Our target was a MalT-like TPR region domain-containing protein from Allomeiothermus silvanus, possibly just one domain of it. The site was an almost entirely helical surface, rich in charged side chains, and the binder was an antibody Fv.

Target sequence: MKAAQTLQKALRLLERGQWNSALEELRLAIHYAGRENDLVTEVQARVALGGALLSAPFASMQQGSRALPLREARIQLEQALKLAAGLEDQDLVRAEVSRAHELLGALPQT

Starting Fv: VH: QVQLQQSGAELMKPGASVKISCKATGYTSTHIPIEWVKQRPGHGLEWIGEIDIADDTTHYNEKFKGKATFTADKSSNTAYMQLSSLTSEDSAVYYCARPSLPNGDGKFYWGQGTSVTVSS VL: DIKMTQSPSSMYASLGERVTITCKASQDIYDQLNWFQQKPGKSPKTLIYRASDLMDGVPSRFSGSGSGQDYSLTISSLEYEDMGIYYCLQNRYSPPTFGSGTKLEIK

Every structure and binding effect here came from computation, with nothing measured at the bench. Numbering runs sequentially along each chain. Antibody residues are marked heavy or light, and unmarked residues belong to the target.

At the outset, heavy E35, W47 and E50 gathered around target R35, together with light N91 and S94. Heavy CDR-H2 lay along target K2, H31 and Y32, while the light chain reached E42 and the helix running from R71 to L83. Each variant was built on the incumbent, our best design so far, and its substitutions were kept only if it outperformed that design in silico.

## Variant 1

We began in CDR-H1 with heavy P33H, where the proline only grazed L28. The substitution was predicted to be tolerated, with no gain. The histidine rested against target H31 and heavy N103 found new hydrogen bonds, but these added contacts brought no evident benefit.

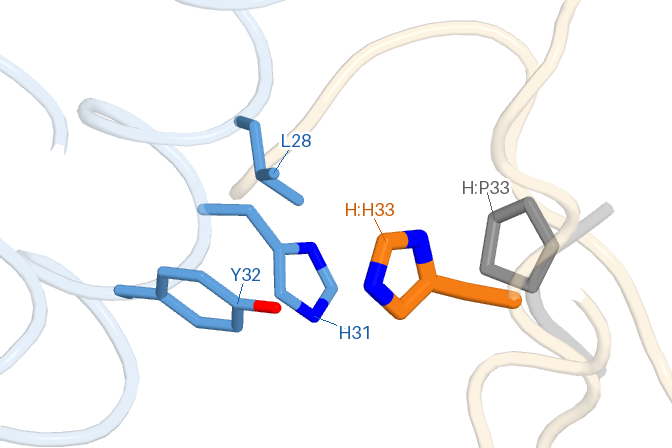
Heavy P33H near target L28, H31 and Y32, with the old binder laid onto the new pose (old side chain gray, new orange, target blue). In every panel, a dashed line is a polar contact in that particular model; the description keeps to bonds found in a majority of the models.

## Variant 2

Heavy H59Y replaced a CDR-H2 histidine lying against Y32 and R35. Predicted affinity was essentially unchanged. Tyrosine kept those contacts and hydrogen-bonded to E36, while heavy T57 lost touch with Y32, perhaps an even trade.

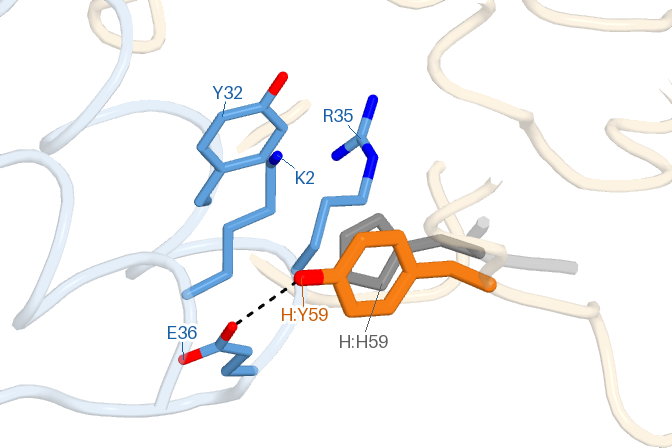
Heavy H59Y with target K2, Y32, R35 and E36.

## Variant 3

In CDR-L1, light Y30F removed the hydroxyl from a tyrosine that leaned on K82 and hydrogen-bonded to Q79 through its backbone. The modelled interface held steady. Phenylalanine preserved both interactions, so the hydroxyl appeared dispensable.

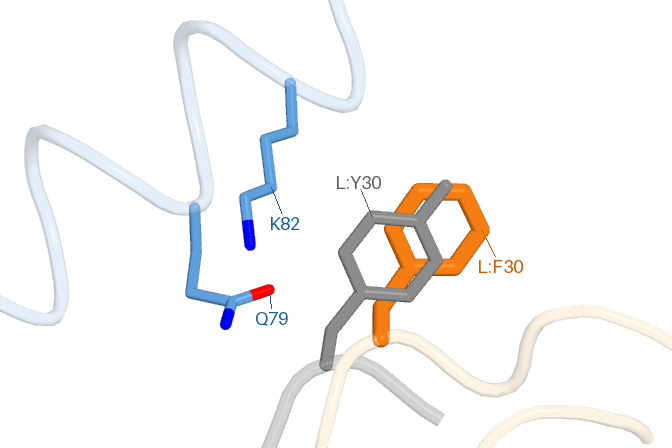
Light Y30F with target Q79 and K82.

## Variant 4

Heavy P99L changed a CDR-H3 proline that had no lasting contact with the target. It was predicted to boost binding, and this variant became the incumbent. Leucine made no lasting contact either, so contacts could not explain the gain. Releasing proline's backbone constraint may have let the loop settle differently.

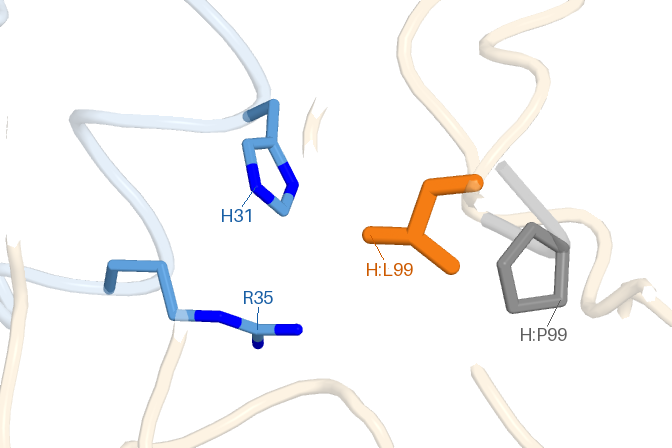
Heavy P99L with target H31 and R35.

## Variant 5

Next came heavy D52H with light R92K/P96L. In CDR-H2, heavy D52 hydrogen-bonded to Y32. In CDR-L3, light R92 paired with E42 but sat near the like-charged R46, and light P96 touched R35.

The variant performed about like the incumbent in silico. Histidine kept the Y32 bond and reached L28, lysine held E42 without crowding R46, and leucine still met R35. Heavy L101 lost L28 and H31, possibly offsetting any benefit.

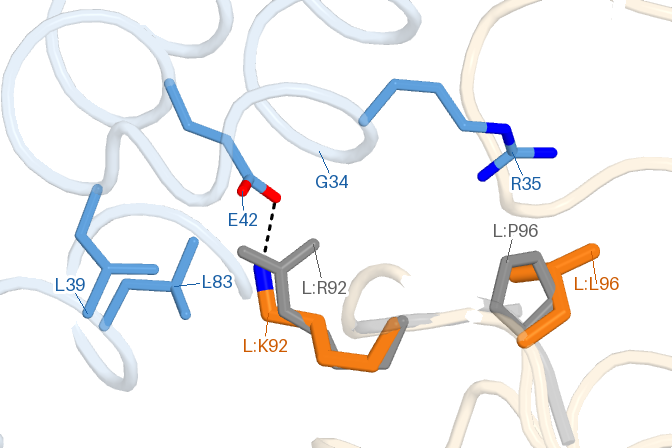
Light R92K/P96L with target G34, R35, L39, E42 and L83.

## Variant 6

In heavy Y27F/E50D/G104D, only the CDR-H2 glutamate had been engaging the target, through a salt bridge to R35 and a hydrogen bond to H31. Predicted affinity was lower. The shorter heavy D50 kept R35 but lost H31, heavy D104 approached the like-charged E24, and heavy F27 stayed clear. Either lost reach or repulsion could have been responsible.

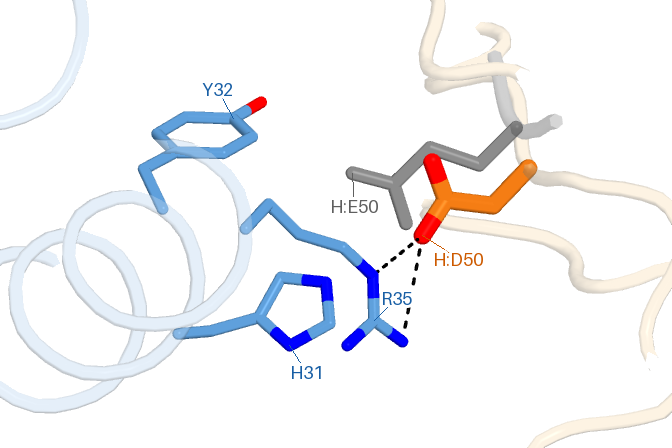
Heavy E50D with target H31, Y32 and R35.

## Variant 7

We then combined heavy D55E/L99R with light S94Y. Heavy D55 in CDR-H2 formed a salt bridge with K2, heavy L99 stood off the target, and light S94 in CDR-L3 nestled against R35.

The modelled interface deteriorated sharply, and the pose shifted. Heavy E55 met L28 instead of K2, heavy R99 found no partner, and light Y94 lay over G34 and R35. Heavy E35 and W47 both lost R35, suggesting that added bulk or positive charge had disturbed its pocket.

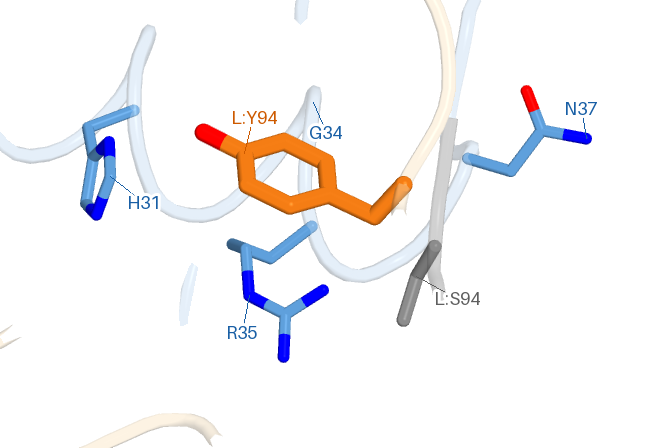
Light S94Y with target H31, G34, R35 and N37.

## Variant 8

Heavy L99E/G104V and light Y93F altered CDR3 positions that lacked persistent target contacts. This combination underperformed in silico. Heavy V104 reached E72, heavy E99 brushed H31, and light F93 skimmed N37 and L39, while heavy L101 left L28 and H31. A charge at heavy 99 may have unsettled the loop, though that was not isolated.

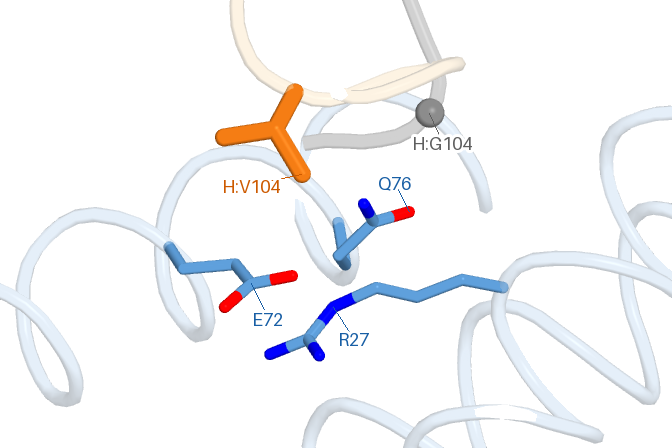
Heavy G104V with target R27, E72 and Q76, the old binder laid onto the new pose.

## Variant 9

Heavy D55L/N103K came with light S94G, replacing the partner of K2, an unengaged CDR-H3 asparagine and the serine beside R35. Together they were predicted to be severely damaging. Heavy L55 only skirted L28 and Y32, heavy K103 lay against the positive R27, and light G94 made backbone hydrogen bonds to G34 and N37. Losing the K2 salt bridge was one plausible cost.

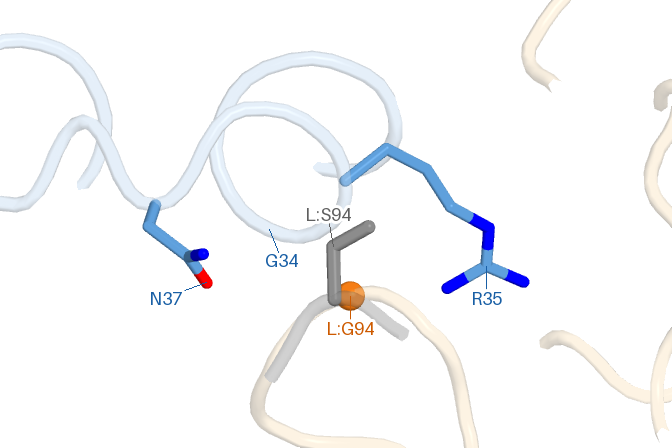
Light S94G with target G34, R35 and N37.

## Variant 10

Here heavy D52H stood alone, replacing the aspartate bonded to Y32. Predicted affinity stayed level. Histidine kept that hydrogen bond and picked up L28 as heavy H31 let it go, so a negative charge seemed unnecessary here.

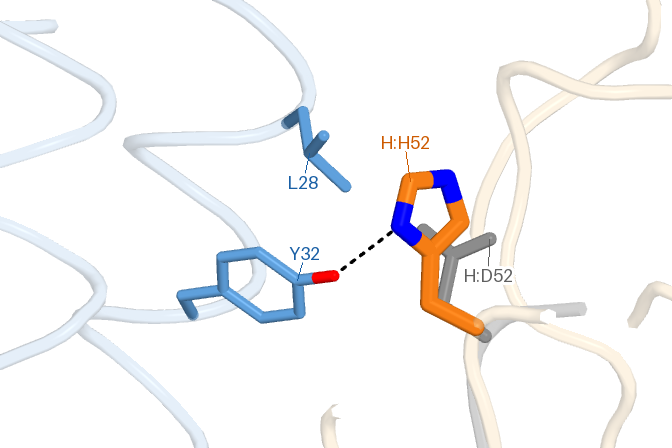
Heavy D52H with target L28 and Y32.

## Variant 11

Heavy E50K reversed the charge facing R35 and H31. It came with light R50Y/S94G, where the CDR-L2 arginine by now only grazed I75 and the serine adjoined R35. The variant underperformed badly in silico. No reliable pose emerged, so its contacts could not be read, but a lysine facing R35 would be expected to repel it.

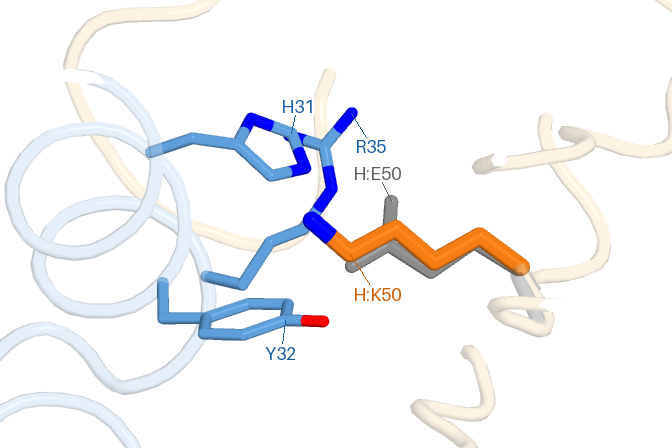
Heavy E50K with target H31, Y32 and R35, the variant laid onto the earlier design's pose.

## Variant 12

Heavy E50D returned, with light N91E/R92W. Heavy E50 had held H31 and R35, light N91 had hydrogen-bonded to R35, and light R92 had paired with E42 near R46.

Predicted affinity was far lower, and the Fv moved on the target. Heavy D50 retained its H31 and R35 bonds, but light E91 and S94 came away from R35. Light W92 lay against R46 and Q79, with no charge to offer E42. The loss of CDR-L3's polar anchors seemed the likeliest explanation.

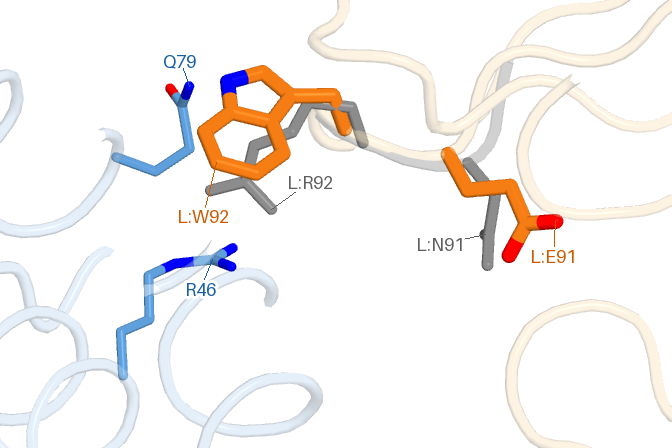
Light N91E/R92W with target R46 and Q79, the old binder laid onto the new pose.

## Variant 13

Light Q32E put a charge on a CDR-L1 position that had only fleeting contact with R46 and Q79. It was predicted to be tolerated, and no more. Glutamate gained a salt bridge to R46 and a hydrogen bond to Q79, but it also neared E42, so attraction and repulsion may have cancelled.

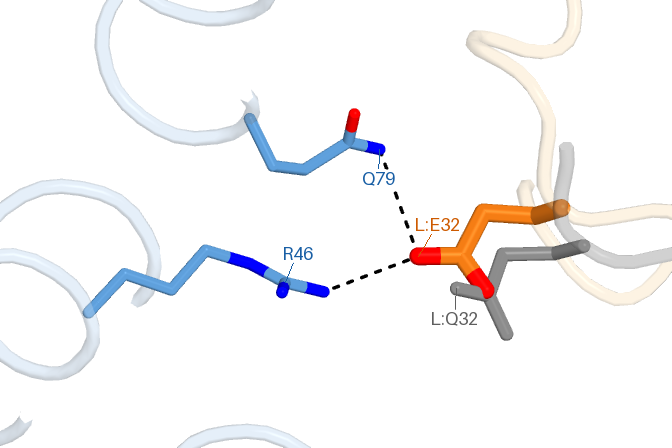
Light Q32E with target R46 and Q79.

## Variant 14

Heavy D52E/L99I and light Y30W replaced the aspartate bonded to Y32, the unengaged leucine, and the tyrosine at Q79 and K82. The modelled interface neither improved nor deteriorated. Heavy E52 touched Y32 without bonding, heavy I99 brushed H31 and R35, and light W30 gave up Q79 while covering K82 and L83. Keeping each side chain's character may have sufficed.

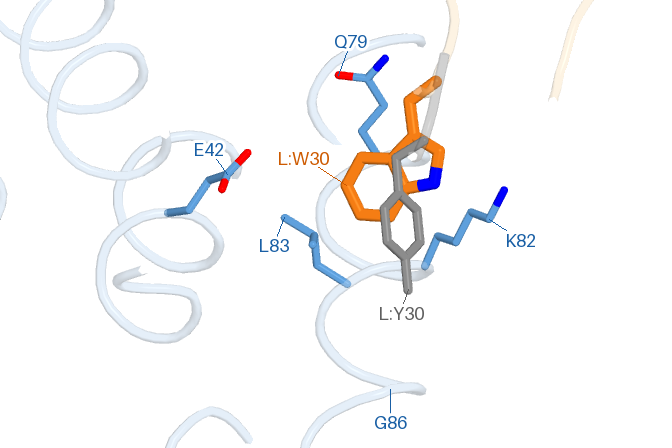
Light Y30W with target E42, Q79, K82, L83 and G86.

## Variant 15

With light S94N, we revisited the serine against R35. Predicted binding was much the same. Asparagine stayed against R35 and added a hydrogen bond to its backbone, suggesting room for a modest polar side chain.

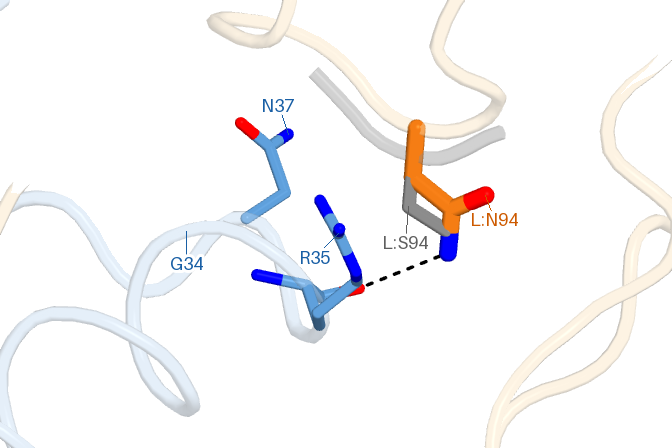
Light S94N with target G34, R35 and N37.

## Variant 16

Heavy T30S/D55Y/D105E changed a CDR-H1 threonine hydrogen-bonded to E24, the partner of K2, and an unengaged CDR-H3 aspartate. The set was predicted to diminish binding. Heavy S30 hardly reached E24, heavy E105 just met L68, and heavy Y55 exchanged K2 for L28 and a hydrogen bond to E25. Those new contacts apparently failed to repay the lost polar ones.

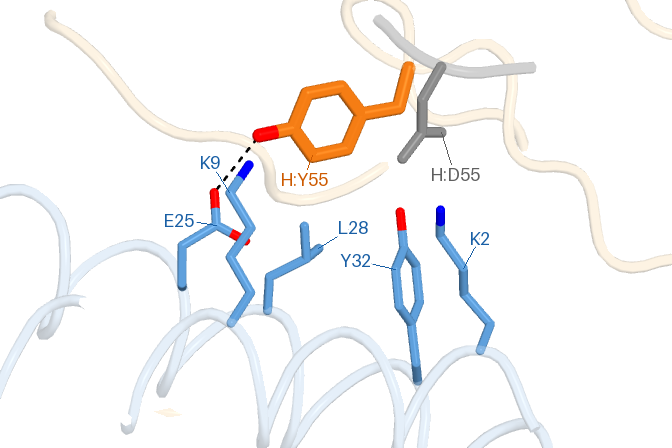
Heavy D55Y with target K2, K9, E25, L28 and Y32.

## Variant 17

Heavy P33L joined light R92K/P96L. The heavy proline had grazed L28, the arginine had paired with E42 close to R46, and the light proline had touched R35. The modelled interface improved, giving us a new incumbent.

Heavy L33 fitted against L28, H31 and Y32, a patch suited to a nonpolar side chain. Light K92 held E42 without crowding R46, and light L96 stayed on R35. Elsewhere, heavy P102 bonded to R27 and light D28 paired with K82, while light Y30 lost Q79. Since the light substitutions had brought no gain alongside heavy D52H, heavy L33 was a plausible contributor, but it was never tested alone.

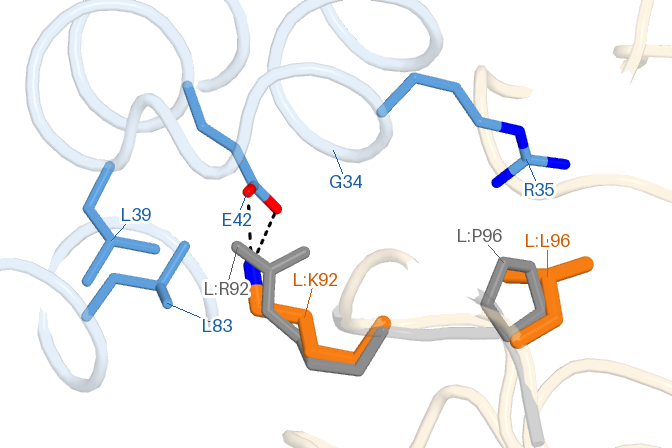
Light R92K/P96L with target G34, R35, L39, E42 and L83.

## The resulting design

Our best design carried heavy P33L/P99L and light R92K/P96L. It far outperformed the starting Fv in silico, with a confidently modelled interface.

Final Fv: VH: QVQLQQSGAELMKPGASVKISCKATGYTSTHILIEWVKQRPGHGLEWIGEIDIADDTTHYNEKFKGKATFTADKSSNTAYMQLSSLTSEDSAVYYCARLSLPNGDGKFYWGQGTSVTVSS VL: DIKMTQSPSSMYASLGERVTITCKASQDIYDQLNWFQQKPGKSPKTLIYRASDLMDGVPSRFSGSGSGQDYSLTISSLEYEDMGIYYCLQNKYSPLTFGSGTKLEIK

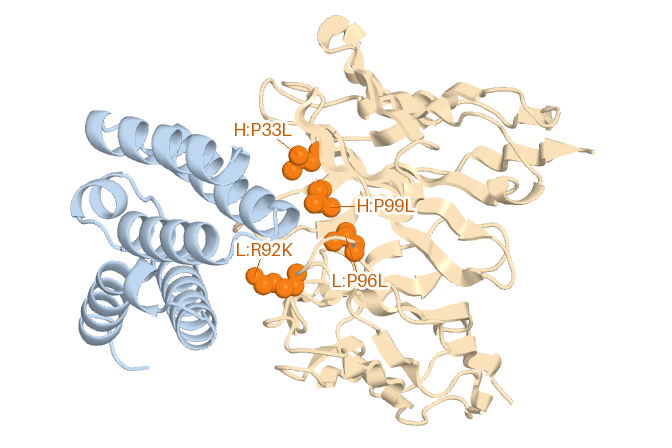
The final complex, with the target pale blue, the binder pale orange and the substituted side chains as orange spheres.

What did this target want? The predictions favored enclosing R35 with acidic heavy E35 and E50, aromatic heavy W47, and compact polar residues at light 91 and 94. They favored leucines at heavy 33 and 101 over the L28 and H31 patch, and a nonpolar side chain at heavy 99. Around this core, the preferred design set heavy D55 against K2 and a positive light 92 against E42, with heavy D105, light D28, light R50 and light D53 pairing with R46, K82, E72 and R71, respectively. Light 30 accepted each aromatic tried, and heavy 52 and 59 allowed some latitude.

The changes to avoid were shortening or reversing heavy E50, replacing heavy D55, charging heavy 99, stripping CDR-L3 of its polar anchors, and putting glycine or tyrosine at light 94. Each appeared only in combination, so its individual cost remained uncertain. An extra hydrogen bond or salt bridge was often not enough to raise predicted affinity.